# A nanobody against a Vibrio Mor transcription activator family protein

Target, a Mor transcription activator family protein from Vibrio: MKTSNITQTSILDNLDTTIMPKQVQELIELLGVNEAYEFICQFGGQVKYIAKSPQRTSLKTVIKPENLAVLCAHFGGITLEVPKREHFDRQIRNLQIKQASVDGASRSELALKYNLSIRQIGNIKNK

Starting nanobody, numbered sequentially along the chain: EVQLVESGGGVVQPGGSLRLSCVASRIDIGDFAMAWYRQTPGNQRDWLATILSNGRIYYADSVKGRFTVSRDNAKNTVYLQMNSLRPEDTALYYCRDRAYYYWGQGTLVTVSS

In silico complex, binder last:
Amino acid sequence: MKTSNITQTSILDNLDTTIMPKQVQELIELLGVNEAYEFICQFGGQVKYIAKSPQRTSLKTVIKPENLAVLCAHFGGITLEVPKREHFDRQIRNLQIKQASVDGASRSELALKYNLSIRQIGNIKNK
Amino acid sequence: EVQLVESGGGVVQPGGSLRLSCVASRIDIGDFAMAWYRQTPGNQRDWLATILSNGRIYYADSVKGRFTVSRDNAKNTVYLQMNSLRPEDTALYYCRDRAYYYWGQGTLVTVSS
Repeated sequence: MKTSNITQTSILDNLDTTIMPKQVQELIELLGVNEAYEFICQFGGQVKYIAKSPQRTSLKTVIKPENLAVLCAHFGGITLEVPKREHFDRQIRNLQIKQASVDGASRSELALKYNLSIRQIGNIKNK
Repeated sequence: EVQLVESGGGVVQPGGSLRLSCVASRIDIGDFAMAWYRQTPGNQRDWLATILSNGRIYYADSVKGRFTVSRDNAKNTVYLQMNSLRPEDTALYYCRDRAYYYWGQGTLVTVSS
């Protein structure tokens, strides 16, 4: 029996991570896309010290043990400048706009909702 | 869509070895971290090992020294070499793409005398 372990169609599963900055891609490799997004949403733009041991960091309350072990092994003993969330947010926004357009939203409605010009909405829809 | 297909499972005696394979399609595994997990009935999947796109490898303490991950980008395949197998290693073994969270169907490993 062939099964594909397809994660449901969450918006994070539809992002193109290969075009994100290398430091964002590195965090995705270490944490997975879901926890990387949560980490960046919580700490983006901050400077965070990464302990050498998972037991010595408050990040254990935010990051699953398996991913924290990898993070600490990779960055332990250094201070990490956490990337800002804009590369996630832009792609998420654009996917939301495309879906809403398919569901019948007009360019004017989308421009107002997302605070973009009608031209920007058109460009997003036509990509 | 991305597909991950595990194979190489089987029945083996304690102390034995098996090599599992995970063949990927529609994703270039060289661009992403890949990981191995295992699951027993009624339990959460346990992480075993991760190989990063740059080749660095991390292992769970429970398998360190006995299991080895490797990757062949030309064959789009990641491997799990399992040595010194124990009855508690009996499980359904899965590979996973860390970026997009795709899972394979799993391959069954049974370790019994």

All structures and binding outcomes here are computational predictions, not experimental measurements.

## CDR1 and CDR3 near the target's E29

Problem: Binder D31 in CDR1 grazes target E29, while R98 in CDR3 hydrogen-bonds to target N67 and the L30 backbone. Is D31K+R98Y worth synthesizing for tighter binding?

Solution: No, it is predicted to bind far worse than the incumbent, the best design so far, which here is the starting one. No reliable pose emerges, so contacts cannot explain the loss.

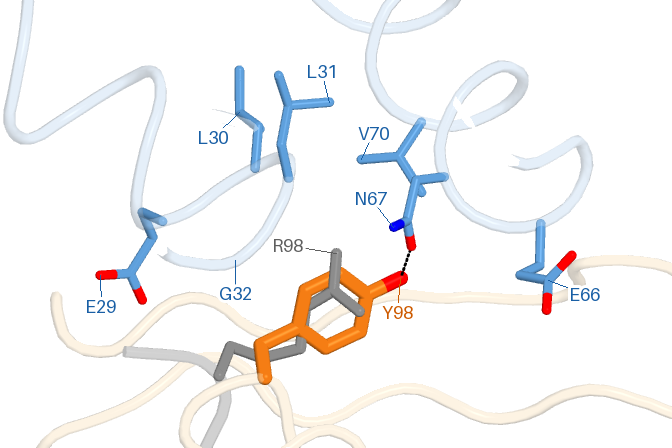
R98Y near target L30 and N67, with the old side chain gray, the new one orange and target residues blue. These views use one predicted model apiece and draw its polar contacts as dashes; the description keeps to bonds found in a majority of the models.

Problem: Binder F32 rests against target T18, R56 in CDR2 brushes A73 and H74, and R98 bonds to L30 and N67. Does F32N+R56T+R98Y hold the target more tightly?

Solution: Seemingly not; its predicted grip loosens, and its placement is uncertain. Both R98Y mutants lose, hinting that a rigid ring fits poorly there, though neither isolates it.

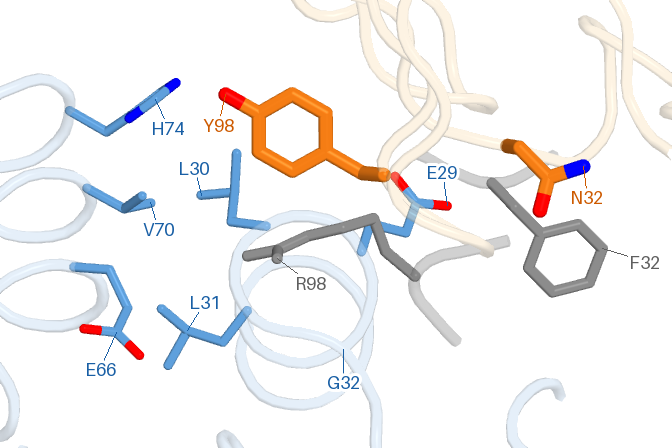
R98Y and F32N with target E29, L30, L31 and G32.

Problem: Binder D31 skims target E29, and A99 in CDR3 lightly touches T17, I28 and V33. Does D31G+A99T help, hurt or make no difference?

Solution: It helps predicted binding and becomes the incumbent. G31 has no lasting contact, and T99 keeps alanine's light ones. Removing an acid near E29 may ease repulsion, or threonine may fill the space better.

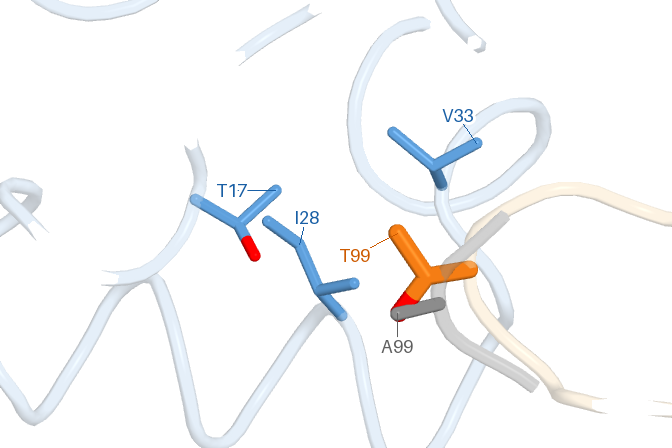
A99T beside target T17, I28 and V33.

## CDR2 and the CDR3 tyrosines

Problem: In CDR2, binder Y58 lies against target V70, A73 and H74, hydrogen-bonding to the histidine. R98 bonds to L30 and N67, and Y100 in CDR3 rests on D13 and bonds to the L15 backbone. How does Y58M+R98V+Y100W compare with the incumbent?

Solution: It probably underperforms by a wide margin. The mutant finds no dependable pose. It gives up hydrogen-bonding groups at each site, but no single edit can be blamed.

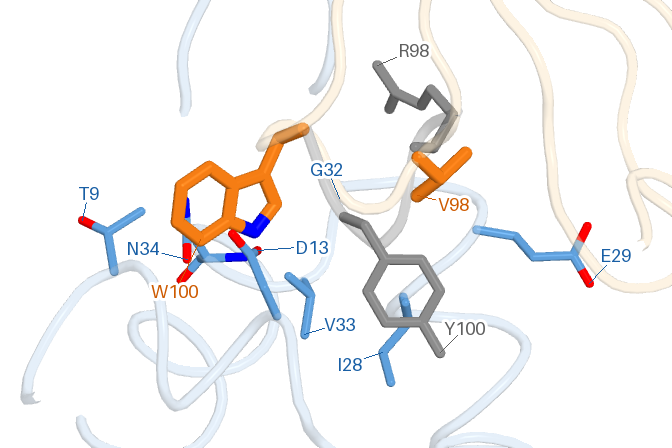
R98V and Y100W, laid onto the earlier design's pose, with target D13, E29 and V33.

Problem: Binder S53 in CDR2 hydrogen-bonds to target E29 through backbone and side chain, and Y100 meets D13 and L15. Is binding diminished in S53T+Y100W?

Solution: Yes, predicted binding is greatly diminished. Both replacements add bulk, but without a trustworthy pose, crowding is only a guess.

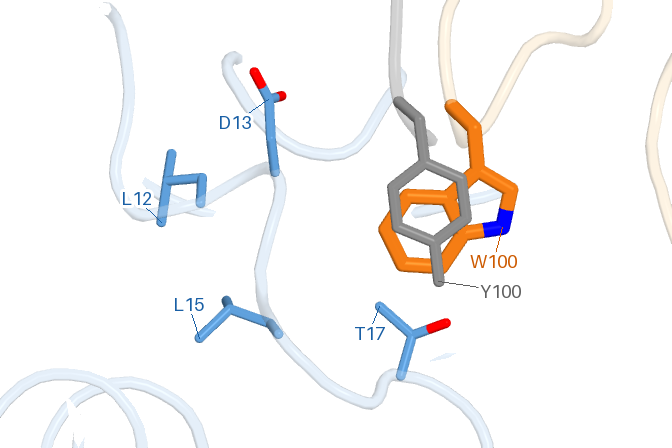
Y100W beside target L12, D13, L15 and T17.

Problem: Binder F32 now only brushes target T17, T18 and E29, while S53 bonds to E29 and R98 to L30 and N67. Imagine the incumbent with F32A+S53T+R98V. How would its affinity compare?

Solution: Expect lower affinity. A32 loses steady contact, T53 keeps the E29 bonds and adds packing, and V98 leans on target L30. The pose shifts: binder W47 trades target E66 for A69 and A73, L52 leaves L30, and Y58 leaves V70. That rearrangement may be the cost.

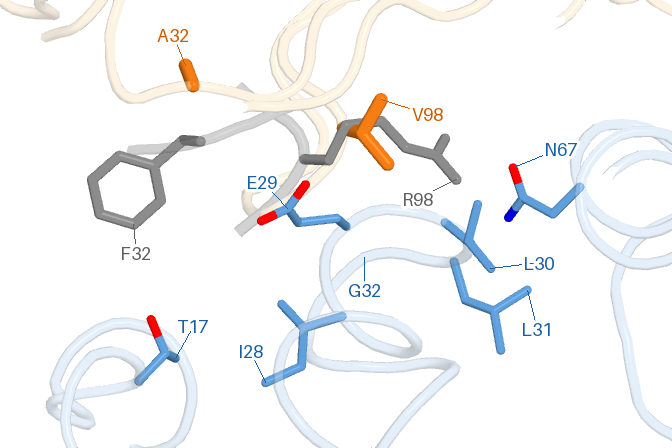
R98V and F32A with target T17, E29, L30 and N67.

Problem: Binder L52 in CDR2 sits against target E29 and L30. Is L52I worth making for tighter binding?

Solution: Probably not; predicted binding looks unchanged, and the incumbent stays. Isoleucine touches the same residues, suggesting that either aliphatic shape serves.

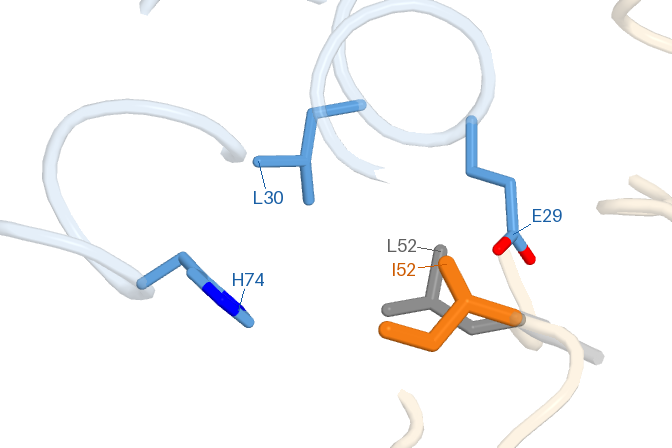
L52I near target E29 and L30.

Problem: Binder Y100 meets target D13 and L15. Its neighbour Y101 covers G32, V33 and N34, bonding to the V33 and N34 backbones. Does Y100R+Y101A grip more tightly?

Solution: Seemingly not; its predicted grip stays similar, and it is not kept. Both new residues merely graze target D13. Arginine's attraction to that acid might compensate, but the contacts do not explain why losing the rings costs so little.

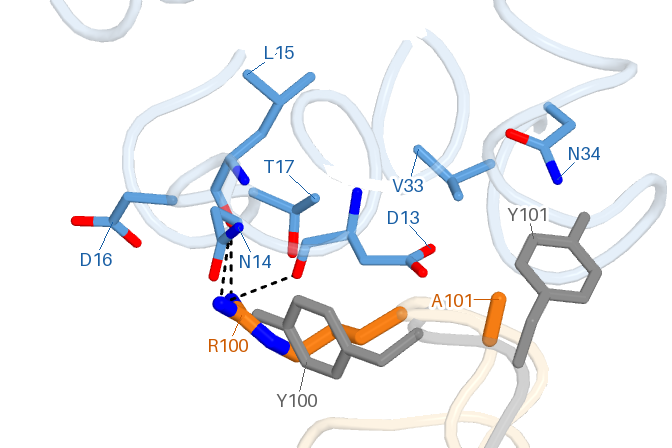
Y101A and Y100R with target D13, L15, V33 and N34.

## The loops around the target's E29 and L30

Problem: In CDR1, binder G31 has no stable contact and A33 presses on target E29. R98 bonds to L30 and N67. Rate G31N+A33G+R98V: helps, hurts or neutral?

Solution: It helps, by prediction, and all three edits enter the incumbent. N31 and G33 lightly touch target E29, and V98 packs against it. Binder Y101 gives up packing on N34 and bonds to N67, formerly arginine's partner. Smaller residues at 33 and 98 may let the loops settle around E29, though the credit cannot be divided.

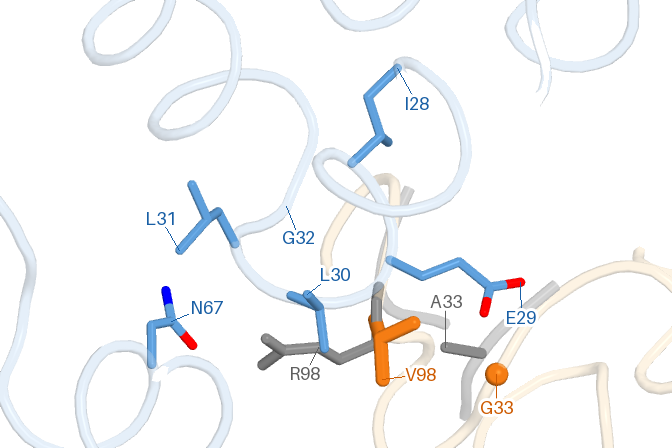
R98V and A33G around target E29, L30 and N67.

## The aromatic residues and S53

Problem: Binder S53 bonds to target E29, Y58 covers V70, A73 and H74, and Y100 lies on D13 and T17 while bonding to L15. How does S53T+Y58M+Y100W measure up to the incumbent?

Solution: It probably falls far short. No convincing pose is found, leaving the structural cause unclear.

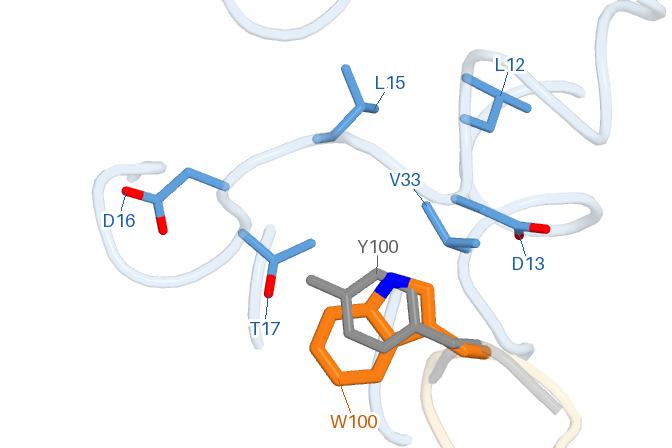
Y100W near target D13, L15 and T17.

Problem: Binder Y58 hydrogen-bonds to target H74, and Y100 to the L15 backbone. Does Y58M+Y100W, with S53 left alone, diminish binding?

Solution: Yes, sharply, according to the prediction. M58 makes no persistent contact, and W100 retains only packing on target D13. Methionine probably cannot replace a flat, hydrogen-bonding ring against the helix, although Y100W may share the blame.

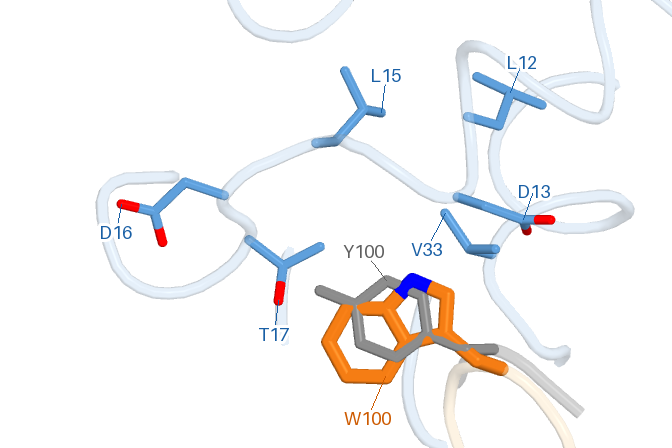
Y100W with target L12, D13, L15 and T17.

Problem: Binder F32 lies on target T18, Y58 on V70, A73 and H74, and Y100 on D13 and T17. What affinity would F32A+Y58M+Y100W have?

Solution: Much lower predicted affinity than the incumbent, with no settled pose. Y58M+Y100W already loses heavily, so this says little about F32A.

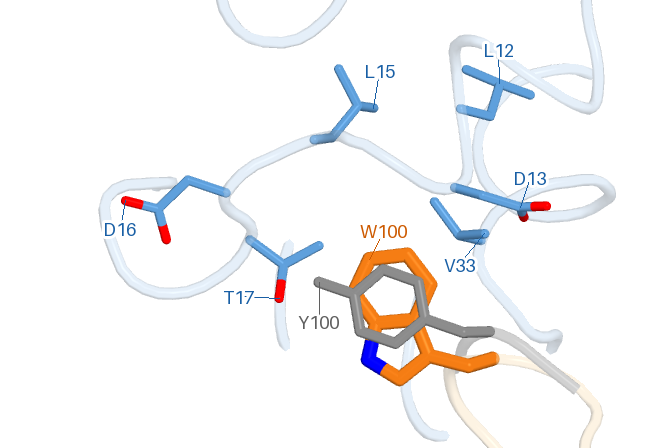
Y100W alongside target D13, D16, T17 and V33.

Problem: Binder D28 in CDR1 has no regular target partner, while S53 bonds to target E29. Is D28L+S53T worth synthesizing?

Solution: No, it is expected to bind far worse. L28 also stays clear of the target, and T53 keeps the E29 bonds and adds packing. Binder W47 gains target A69, but F32 loses T18, so leucine may disturb CDR1 indirectly.

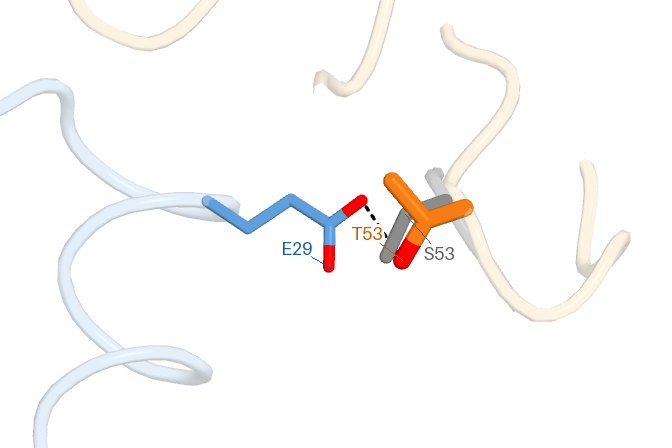
S53T beside target E29.

Problem: Binder S53 holds target E29 through backbone and side chain. Does S53T alone tighten the hold?

Solution: Seemingly not; the modelled hold loosens. T53 preserves the bonds and packs against E29, and binder N31 gains target T18, so the contacts do not explain the loss. The extra methyl may strain the local geometry. The milder drop here suggests that D28L did harm of its own.

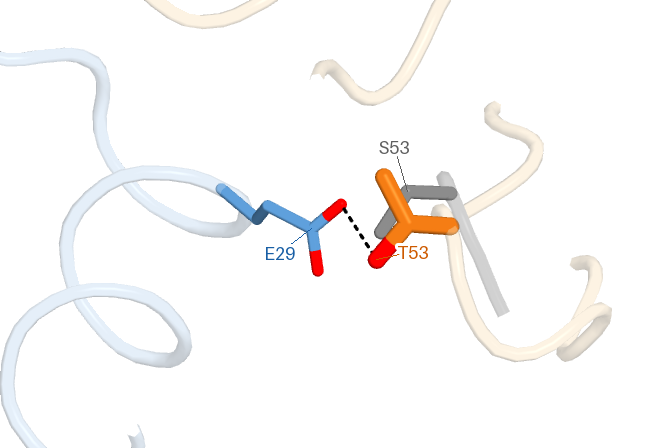
S53T with target E29.

Problem: Binder S53 bonds to target E29, and Y100 rests on D13 and T17 while bonding to the L15 backbone. On this incumbent, is S53T+Y100W helpful, harmful or neutral?

Solution: Very harmful to predicted binding. T53 again keeps its bonds. W100 spreads over target D13, T17 and V33 but loses the L15 bond, and binder F32 leaves T18. The drop exceeds that of S53T alone, implicating tryptophan. Its bulk may matter more than the lost bond, which Y100R+Y101A shed without evident cost.

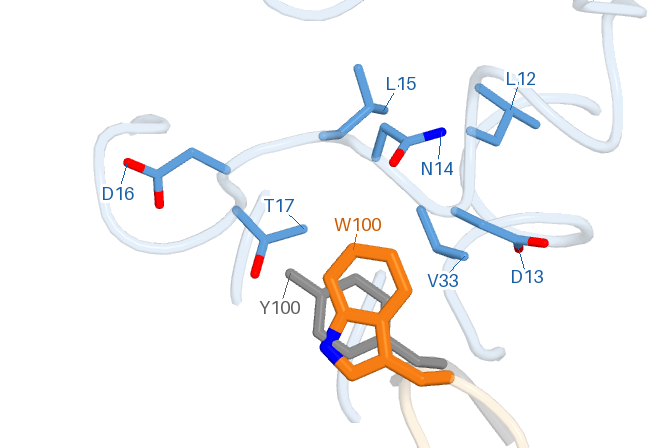
Y100W among target D13, L15, T17 and V33.

## CDR3 and CDR2 along the target's helices

Problem: Binder V98 leans on target E29, and Y100 meets D13, L15 and T17. Y101 rests on G32 and bonds to N67 and the L31 backbone. How does V98N+Y100M+Y101Q fare against the incumbent?

Solution: It probably does far worse. N98 bonds to the target's E29 backbone, but M100 keeps only D13 and Q101 only G32. The new bond apparently cannot offset the lost tyrosine contacts and valine packing.

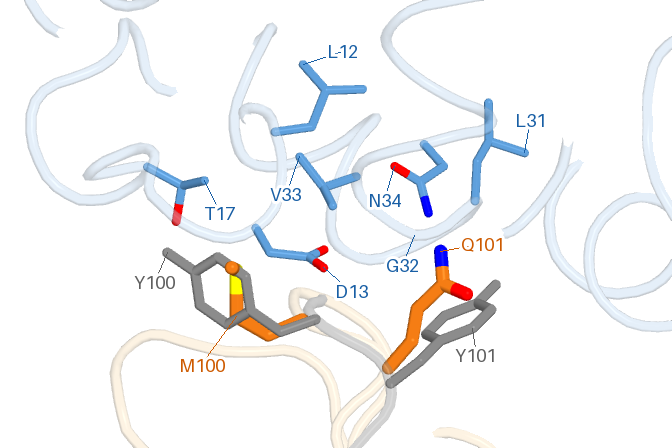
Y100M and Y101Q with target D13, T17, L31 and G32.

Problem: Binder V98 packs against target E29. Is binding diminished by V98T?

Solution: No; predicted binding is enhanced, and this mutant becomes the incumbent. T98 keeps the packing, hydrogen-bonds to the E29 backbone and forms a backbone-to-backbone bond with target G32. Binder N31 also gains T18. Threonine likely suits the site because it retains valine's shape while offering a hydroxyl to the target's backbone.

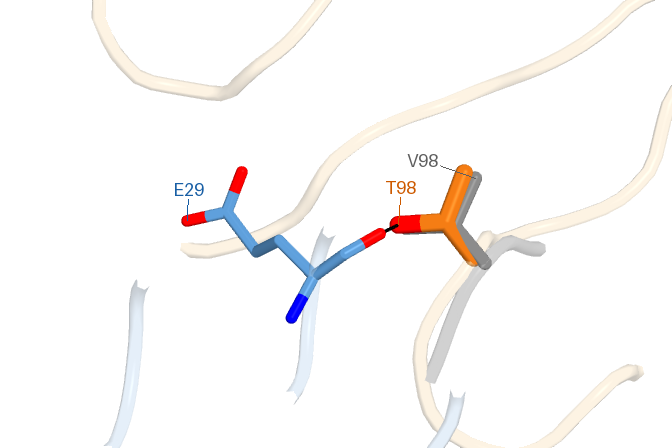
V98T beside target E29.

Problem: Binder L52 touches target L30, and Y58 covers V70, A73 and H74. T99 nestles against T17 and I28, pairing backbones with V33. Picture the incumbent with L52F+Y58R+T99Y. How would its affinity compare?

Solution: Its computed affinity is far lower, and no credible pose forms. Larger rings at 52 and 99 may crowd the interface, and arginine may suit the largely nonpolar V70 and A73 patch poorly, but these effects are not separated.

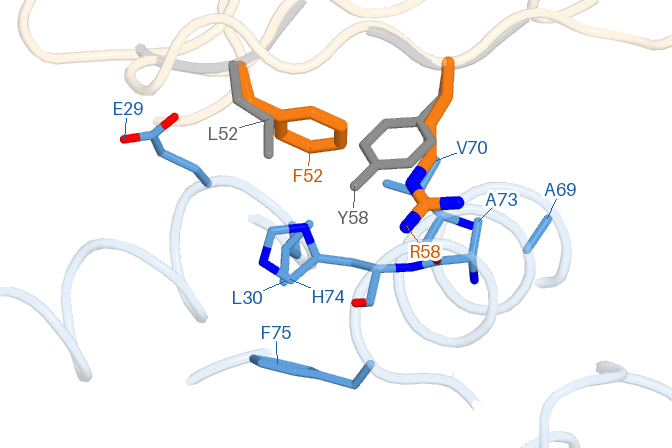
Y58R and L52F, laid onto the earlier design's pose, with target L30, V70, A73 and H74.

## The whole interface

The best design is the V98T mutant, which differs from the start by D31N+A33G+R98T+A99T. It has a confidently modelled interface and is predicted to bind far better than the starting nanobody.

Final sequence: EVQLVESGGGVVQPGGSLRLSCVASRIDIGNFGMAWYRQTPGNQRDWLATILSNGRIYYADSVKGRFTVSRDNAKNTVYLQMNSLRPEDTALYYCRDTTYYYWGQGTLVTVSS

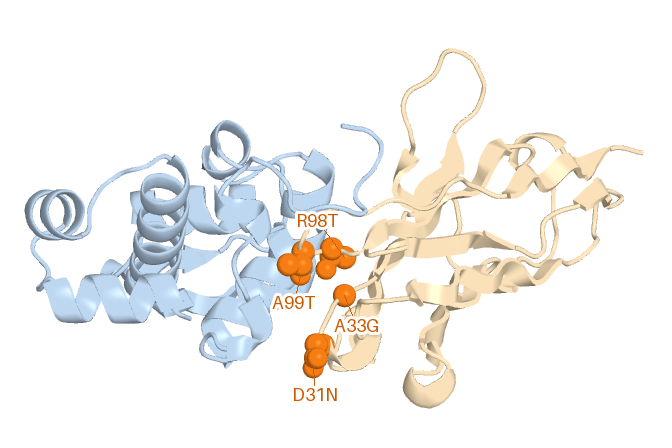
The final complex, with the target pale blue, the binder pale orange and side chains that differ from the start as orange spheres.

The predictions favor small residues around target E29: serine at binder 53, glycine at 33 and threonine at 98. Binder T98 and T99 pair with the backbones of target G32 and V33, while N31 and F32 rest on T18. The choices at 98 and 53 rest on single edits, whereas those at 31, 33 and 99 arrived in combinations.

Along the target's other contacting helix, the favored design places Y58 against V70, A73 and H74, framework W47 against V70 and Y37 against E66, with R96 forming a salt bridge to E66. Y37, W47 and R96 were never varied. Leucine or isoleucine at 52 covers target L30. Tyrosines at 100 and 101 supply packing and hydrogen bonds, although an earlier incumbent tolerated arginine and alanine there.

The predictions argue against S53T and, less directly, Y100W and D28L. Replacing Y58 or F32, or putting aromatic rings at 52, 98 or 99, also accompanied weaker predicted binding, though only alongside other edits.